Notes on a computed minibinder for desulfoferrodoxin

The target was desulfoferrodoxin from Bacillota; the sequence used may be one domain of it.

Target sequence: MDPKLFYQCNDCNAVLLELNGTLTQYCNHSQTLLAPNTVDATKEKHLPVLVFSDHQLQVKVGSIPHPMTTDHSILWIFVQTRNGGQYVQLTPEHPPEVFFTVESLDVIRVYAYCDVHGLWMVNNAELDYEEIVCSPEFPQGCIE

Starting binder sequence: MELTEKEKKAVEEIAEKVKKEFPEDDIEYEIIEDPDNPDMVLLIIFLNGQPLAFLLPRKQIKKLSKSKKKRKKIVKFIAKSIREQKESLQ

In silico complex, binder last:
Amino acid sequence: MDPKLFYQCNDCNAVLLELNGTLTQYCNHSQTLLAPNTVDATKEKHLPVLVFSDHQLQVKVGSIPHPMTTDHSILWIFVQTRNGGQYVQLTPEHPPEVFFTVESLDVIRVYAYCDVHGLWMVNNAELDYEEIVCSPEFPQGCIE
Amino acid sequence: MELTEKEKKAVEEIAEKVKKEFPEDDIEYEIIEDPDNPDMVLLIIFLNGQPLAFLLPRKQIKKLSKSKKKRKKIVKFIAKSIREQKESLQ
Repeated sequence: MDPKLFYQCNDCNAVLLELNGTLTQYCNHSQTLLAPNTVDATKEKHLPVLVFSDHQLQVKVGSIPHPMTTDHSILWIFVQTRNGGQYVQLTPEHPPEVFFTVESLDVIRVYAYCDVHGLWMVNNAELDYEEIVCSPEFPQGCIE
Repeated sequence: MELTEKEKKAVEEIAEKVKKEFPEDDIEYEIIEDPDNPDMVLLIIFLNGQPLAFLLPRKQIKKLSKSKKKRKKIVKFIAKSIREQKESLQ
């Protein structure tokens, strides 16, 4: 269920994070799954760039820095981990980057949300081949 | 620092195997080296024109060039992500 984390309210444009259950309790209006990487915009300004070092992840948005103005900015960055996640809200006076304390093998994917161009995401494809246990009956156990 | 020919070939082999798992889709790919992050390689899969990005540590690419089993696991991981993307677009 990991790729179905964020939904957007069709009426108020609020972005909602579904942790468990259904979102109908939080918004009386319809919601649409907020699919990442679907808006036709410059990927070099929107795809998160990940730089790992000892126990730290620097996330930059993107390889060309995204604008950070009141009308066009990266609003937040979310690092999804194996057993949770880390959320940081940004403001226009801040560069489009955040530092997180996290181990590289715990990071599953990173999201960045642009208020104009929507949700963007990169998968961390670093796998621990020696510890991965996965079966077709239990695909949730294939979290790497 | 640029990818060696062996490293490029390993990533290309992974992308080609992924492409074969989706014969009815238009799959293109791009391998991008980030000068600010030389320890990582970005593999972008274009699923019918939509990008799906995968960040691969360069250390892992060296292991993939030496192990068919590890290449098979990364192909399975990427293919799963592509199937999930297709489901979210329906």

Every structure and every change in binding described here was computed by a prediction model; nothing was measured in the lab.

The first variant carried two replacements, A53I and K70S, and was compared with the starting design, which served as the template. A53, on the binder's third strand, sat against the target's L47 and V122 and shared backbone hydrogen bonds with the target's N123. K70, on the third helix, lay against the target's Y129. Once A53I and K70S were made, the predicted interaction with the target was undermined, and the template stayed as it was. The model did not place the variant reliably, so no new contacts could be read. Isoleucine may have been too bulky for the space alanine filled, but K70S was not tested apart from it.

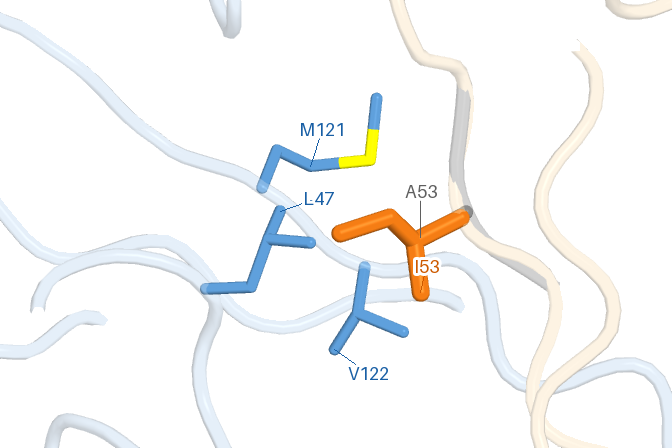
A53I laid onto the earlier design's pose, near the target's L47, M121 and V122; the old side chain is gray, the new one orange and the target's residues blue. Dashes in these pictures mark polar contacts in a single prediction; the discussion ignores those that don't recur across predictions.

The next variant was L64E, on the binder's second helix. L64 made only a slight contact with the target's Y129. Relative to the template, L64E seemed to disfavor predicted complex formation, and it was not carried forward. The pose was again uncertain. The old contact was too small to explain the result, though exchanging a hydrophobic side chain for a charged one may have been unfavorable here.

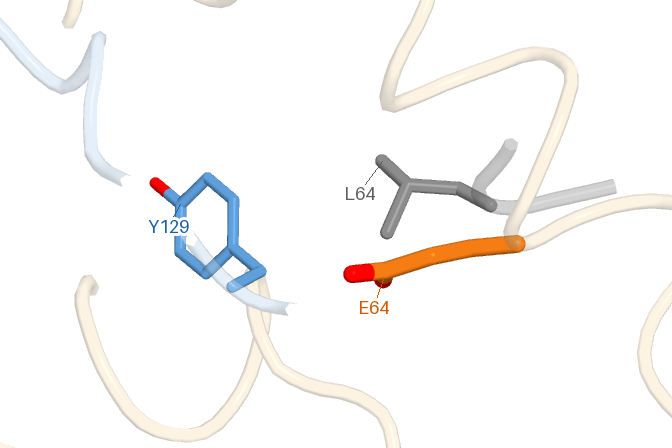
L64E on the binder, shown with the target's Y129.

S88L followed, near the end of the binder's third helix. S88 came close to the target's L33 and A35 without making much of either. With S88L applied, predicted binding was presumably much enhanced, and this variant became the template. L88 rested against the target's K4, L33 and A35. Elsewhere, the binder's F46 and P51 now touched the target's K43, and its Q50 touched T38. The likely reason is that leucine offered a larger hydrophobic surface to L33 and A35 than the small, polar serine.

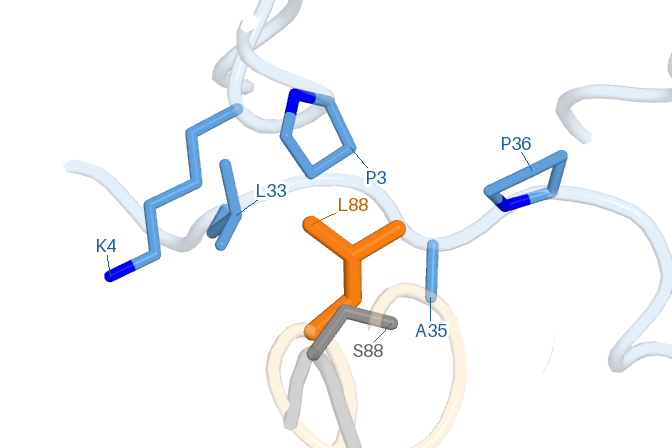
S88L on the binder, shown with the target's P3, K4, L33, A35 and P36.

A15V was then made on the binder's first helix, at a residue with no steady contact with the target. The predicted consequence of A15V for complex formation was a loss, and the template was kept. V15 did not reach the target either. Contacts shifted at a distance: the binder's D36 formed a salt bridge with the target's K60, while M40 no longer touched F52 and Q60 lost a hydrogen bond to the backbone of A125. These mixed changes do not explain the result.

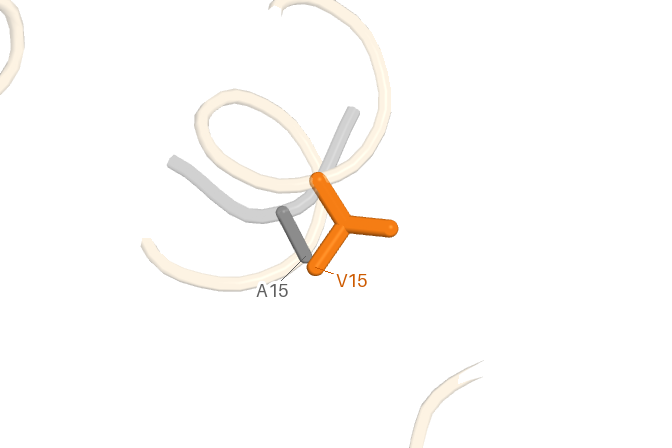
A15V on the binder; no target residue is close enough to be drawn.

Another variant combined K70F and E84R, both on the binder's third helix. In the template, K70 had no steady target contact, and E84 lay against the target's P3. Our calculations indicated that K70F and E84R together strongly disfavored complex formation with the target; the template remained. The new side chains could not be placed with confidence. One plausible cause is charge: arginine at 84 put a positive group near the target's K4 and R109. The pair does not show how much K70F contributed.

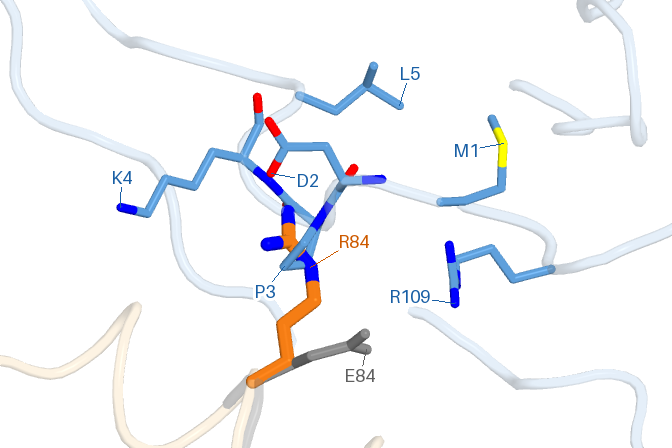
E84R laid onto the earlier design's pose, with the target's M1, D2, P3, K4, L5 and R109.

E84Q tested the same binder position alone, starting from the same glutamate against the target's P3. Once E84Q was made, the predicted interaction with the target was severely undermined, and the template was unchanged. Q84 still lay against P3, and the binder's N37 gained a contact with the target's V51. Since the side chain kept nearly the same size and the same neighbor, the missing negative charge is the likeliest cause.

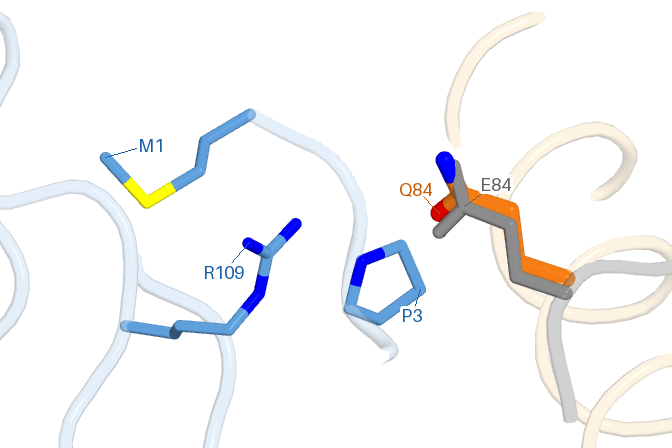
E84Q on the binder, shown with the target's M1, P3 and R109.

K80F came next, also on the third helix, where K80 had no steady target contact. Relative to the template, K80F seemed to disfavor predicted complex formation, so it was dropped. F80 did find a neighbor, the target's Q140, and the binder's E84 formed a salt bridge with R109. However, L88 lost its contact with the target's A35. That loss may have mattered, but the contacts do not settle it.

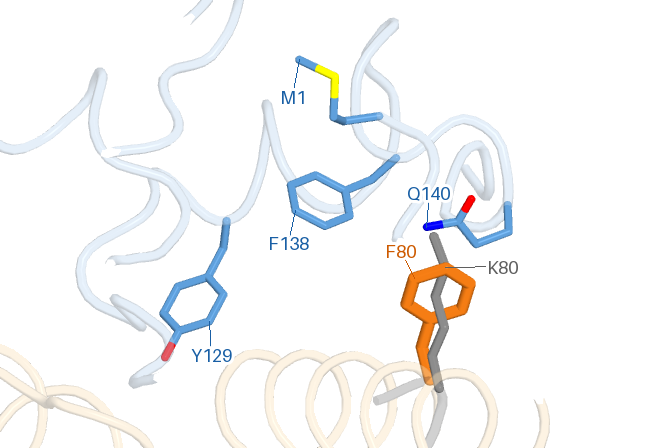
K80F on the binder, shown with the target's M1, Y129, F138 and Q140.

The following variant joined A53R and E84D. A53 sat against the target's L47 and V122 and was hydrogen-bonded to N123 through backbone atoms; E84 touched the target's P3. With A53R and E84D applied, predicted binding was presumably much reduced, and the template was retained. No reliable new contacts could be read. A long, charged arginine probably suited the hydrophobic neighbors of position 53 poorly, although the shorter acid at 84 may also have contributed.

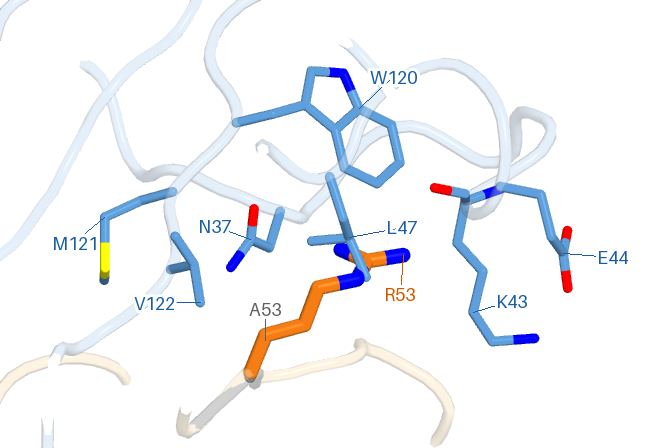
A53R laid onto the earlier design's pose, with the target's N37, K43, E44, L47, W120, M121 and V122.

K73Q and Q85V were then made together on the third helix. K73 lay against the target's D128, and the side chain of Q85 hydrogen-bonded to the backbone of the target's P36. The predicted consequence of K73Q and Q85V for complex formation was a large loss, and neither was kept. The pose was uncertain. Glutamine lacks the positive charge that suits D128, and valine's side chain cannot form a hydrogen bond; either could have contributed.

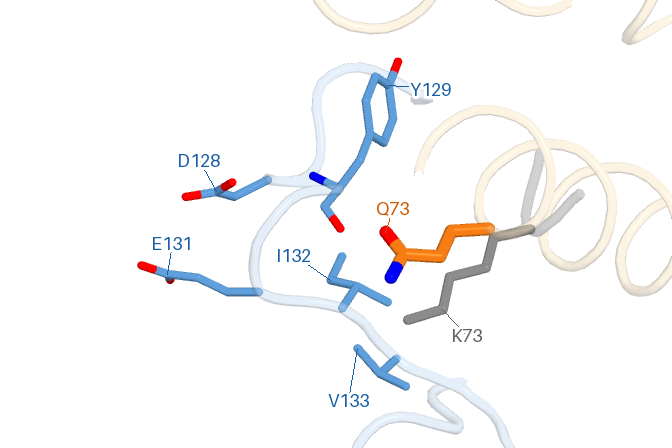
K73Q on the binder, shown with the target's D128, Y129, E131, I132 and V133.

L52R and K73R formed the next pair. L52, on the third strand, made a marginal contact with the target's N37, while K73 lay against D128. Our calculations indicated that L52R and K73R together strongly disfavored complex formation with the target, and the template stood. The new contacts were not resolved. K73R preserved the positive charge, so charge loss at 73 cannot be the reason; the added charge at 52 is a possible one, but was not isolated.

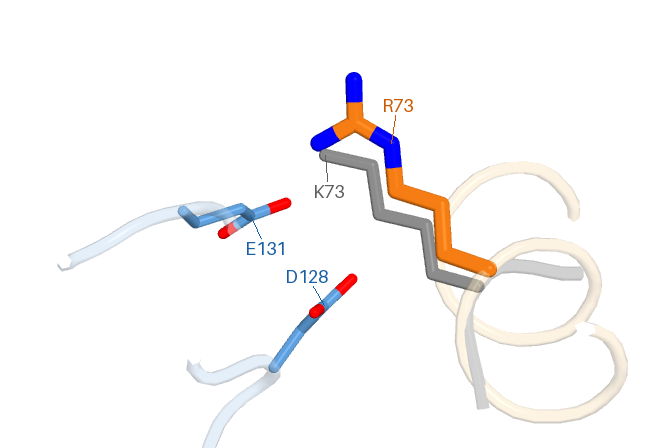
K73R laid onto the earlier design's pose, with the target's D128 and E131.

P51G and Q85F were tried together. On the third strand, P51 touched the target's K43 and its backbone hydrogen-bonded to N37; on the third helix, Q85 bonded through its side chain to the backbone of P36. Once P51G and Q85F were made, the predicted interaction with the target was severely undermined, and the template was kept. The model gave no dependable view of the new contacts. Phenylalanine could not replace glutamine's side-chain hydrogen bond, which may explain part of the loss.

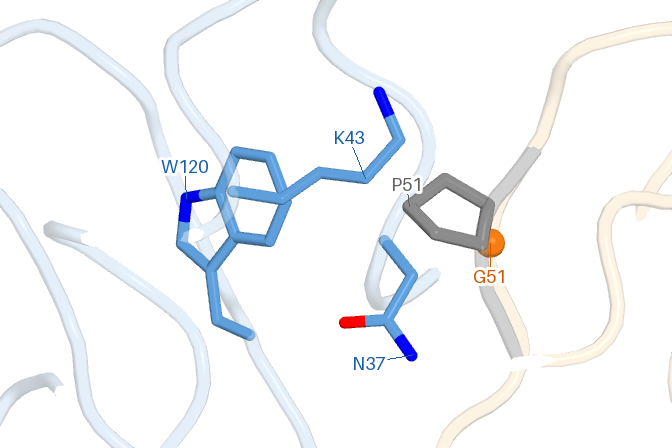
P51G on the binder, shown with the target's N37, K43 and W120.

Q85R examined position 85 alone, again beginning from the hydrogen bond to the backbone of the target's P36. Relative to the template, Q85R seemed to strongly disfavor predicted complex formation, and it was set aside. R85 kept that hydrogen bond, but P51 lost its contact with K43 and Q60 its bond to the backbone of A125. The bond to P36 was therefore not enough by itself; arginine's greater size or its charge may have been poorly tolerated.

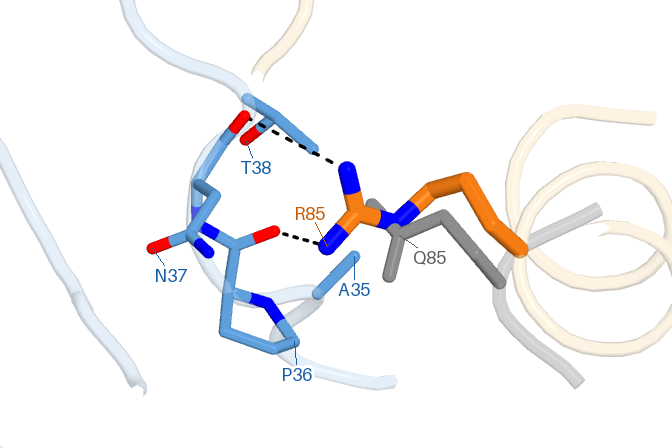
Q85R on the binder, shown with the target's A35, P36, N37 and T38.

The next variant combined D34Y, in a binder loop, with M40A, on the second strand. D34 had no steady target contact, while M40 lay against the target's F52. With D34Y and M40A applied, predicted binding was presumably enhanced, and the pair entered the template. Y34 settled against the target's V49 and S63, whereas A40 touched nothing steadily. The binder's D36 also formed a salt bridge with K60, N37 reached V51 and L55 reached F52. Tyrosine's aromatic surface probably helped, but the two replacements were not separated.

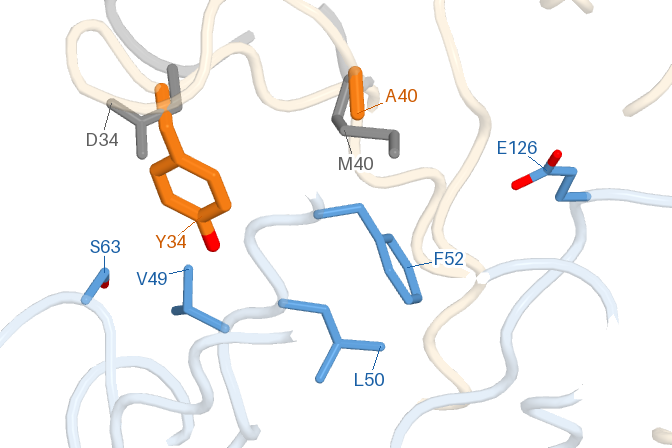
D34Y and M40A on the binder, shown with the target's V49, L50, F52, S63 and E126.

A40H and L56I were made on that new template. A40, on the second strand, had no steady target contact; L56, on the third, lay against the target's A125. The predicted consequence of A40H and L56I for complex formation was a gain, and both were carried forward. Yet H40 only grazed the target's F52, I56 held A125 more loosely than leucine had, and L55 lost its contact with F52. The contacts do not explain the improvement.

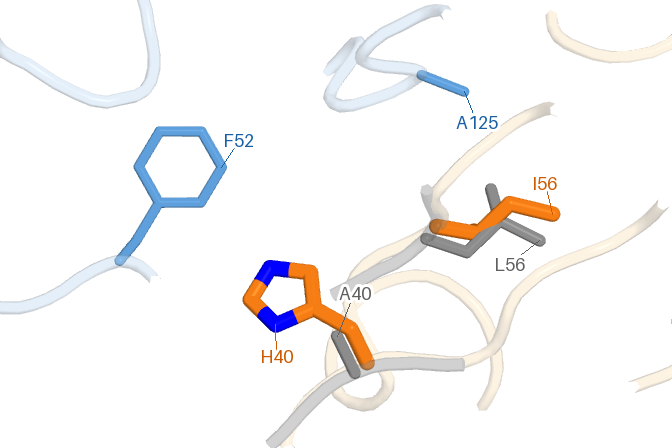
L56I and A40H on the binder, shown with the target's F52 and A125.

L55E changed a third-strand residue that lay against the target's L50 and shared backbone hydrogen bonds with N123 and A125. Our calculations indicated that L55E strongly disfavored complex formation with the target, and the template was not altered. E55 kept those backbone bonds and touched both L50 and V122, while L88 lost A35. The likely problem was a negative charge placed against hydrophobic side chains.

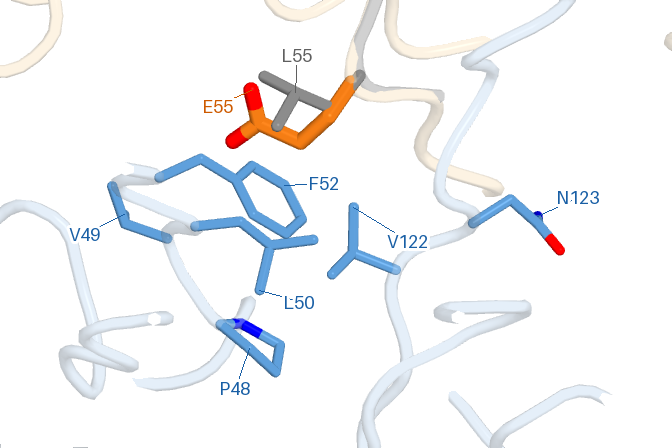
L55E on the binder, shown with the target's P48, V49, L50, F52, V122 and N123.

I56R and I74R were tested together. I56 lightly touched the target's A125, and I74, on the third helix, lay against L127. Once I56R and I74R were made, the predicted interaction with the target was severely undermined, and the template was preserved. R56 gained a salt bridge with the target's E126, but R74 only brushed D128. The binder's F77 lost N123 and L127, and Q60 lost its bond to the backbone of L127. The new salt bridge apparently did not repay the lost hydrophobic contact.

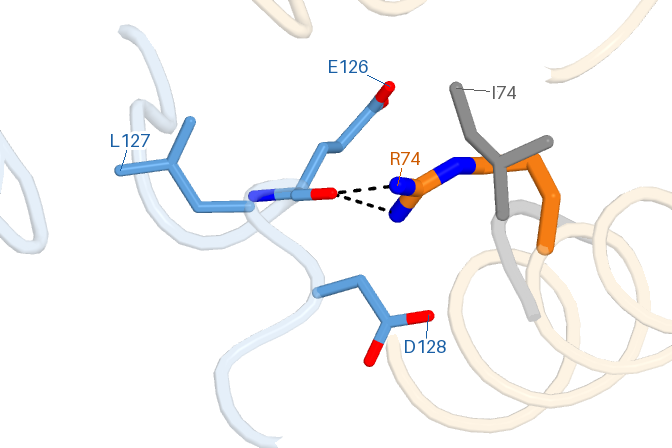
I74R on the binder, shown with the target's E126, L127 and D128.

Q60R and Q85S were also paired. The side chain of Q60, on the second helix, hydrogen-bonded to the backbone of the target's A125 and L127; that of Q85 did so to P36. Relative to the template, Q60R and Q85S seemed to strongly disfavor predicted complex formation, and the template stayed in place. R60 kept the bond to A125 but only rested against L127, and S85 had no steady contact. The binder's Q50 picked up a bond to the backbone of P36, while I74 lost L127 and F77 lost N123. Serine was probably too short to replace glutamine at 85, though the share of each replacement is unknown.

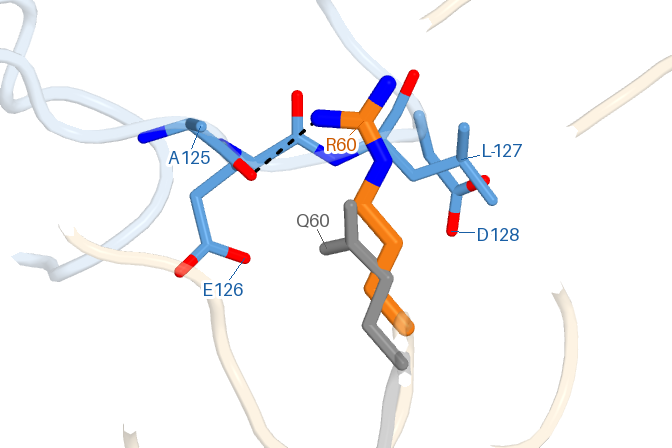
Q60R on the binder, shown with the target's A125, E126, L127 and D128.

The best design overall was therefore the template carrying S88L, D34Y, M40H (reached through M40A) and L56I. It was predicted to bind far better than the starting design, with a confidently modelled interface.

Final binder sequence: MELTEKEKKAVEEIAEKVKKEFPEDDIEYEIIEYPDNPDHVLLIIFLNGQPLAFLIPRKQIKKLSKSKKKRKKIVKFIAKSIREQKELLQ

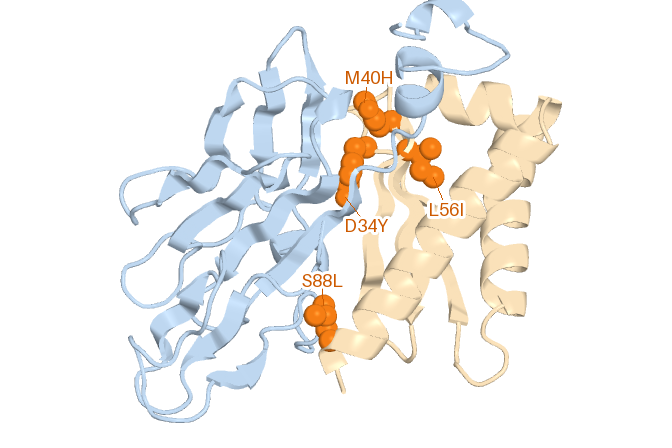
The whole final complex, with the target pale blue, the binder pale orange and the side chains that differ from the start shown as orange spheres.

Taken together, the predictions favor a binder whose third strand pairs with the target's N123 and A125 through backbone hydrogen bonds. They favor a small residue at 53, beside L47 and V122, and a hydrophobic one at 55, against L50; isoleucine or arginine at 53 came with losses, but always alongside another replacement. On the third helix, they favor leucine at 88 for L33 and A35, and glutamate at 84, near P3 and R109, where even neutral glutamine did badly. Glutamine at 85 is favored too: every alternative fell far behind, although only arginine was tested alone. Hydrophobic residues at 74 and 77 suit L127, and lysine at 73 suits D128, with less certainty because its replacements were always paired. Tyrosine at 34 is a promising partner for V49 and S63. What the predictions advise against is charge set on the hydrophobic patches, loss of the acid at 84, and trust in a new contact by itself, since several variants gained one and were still predicted to bind less well.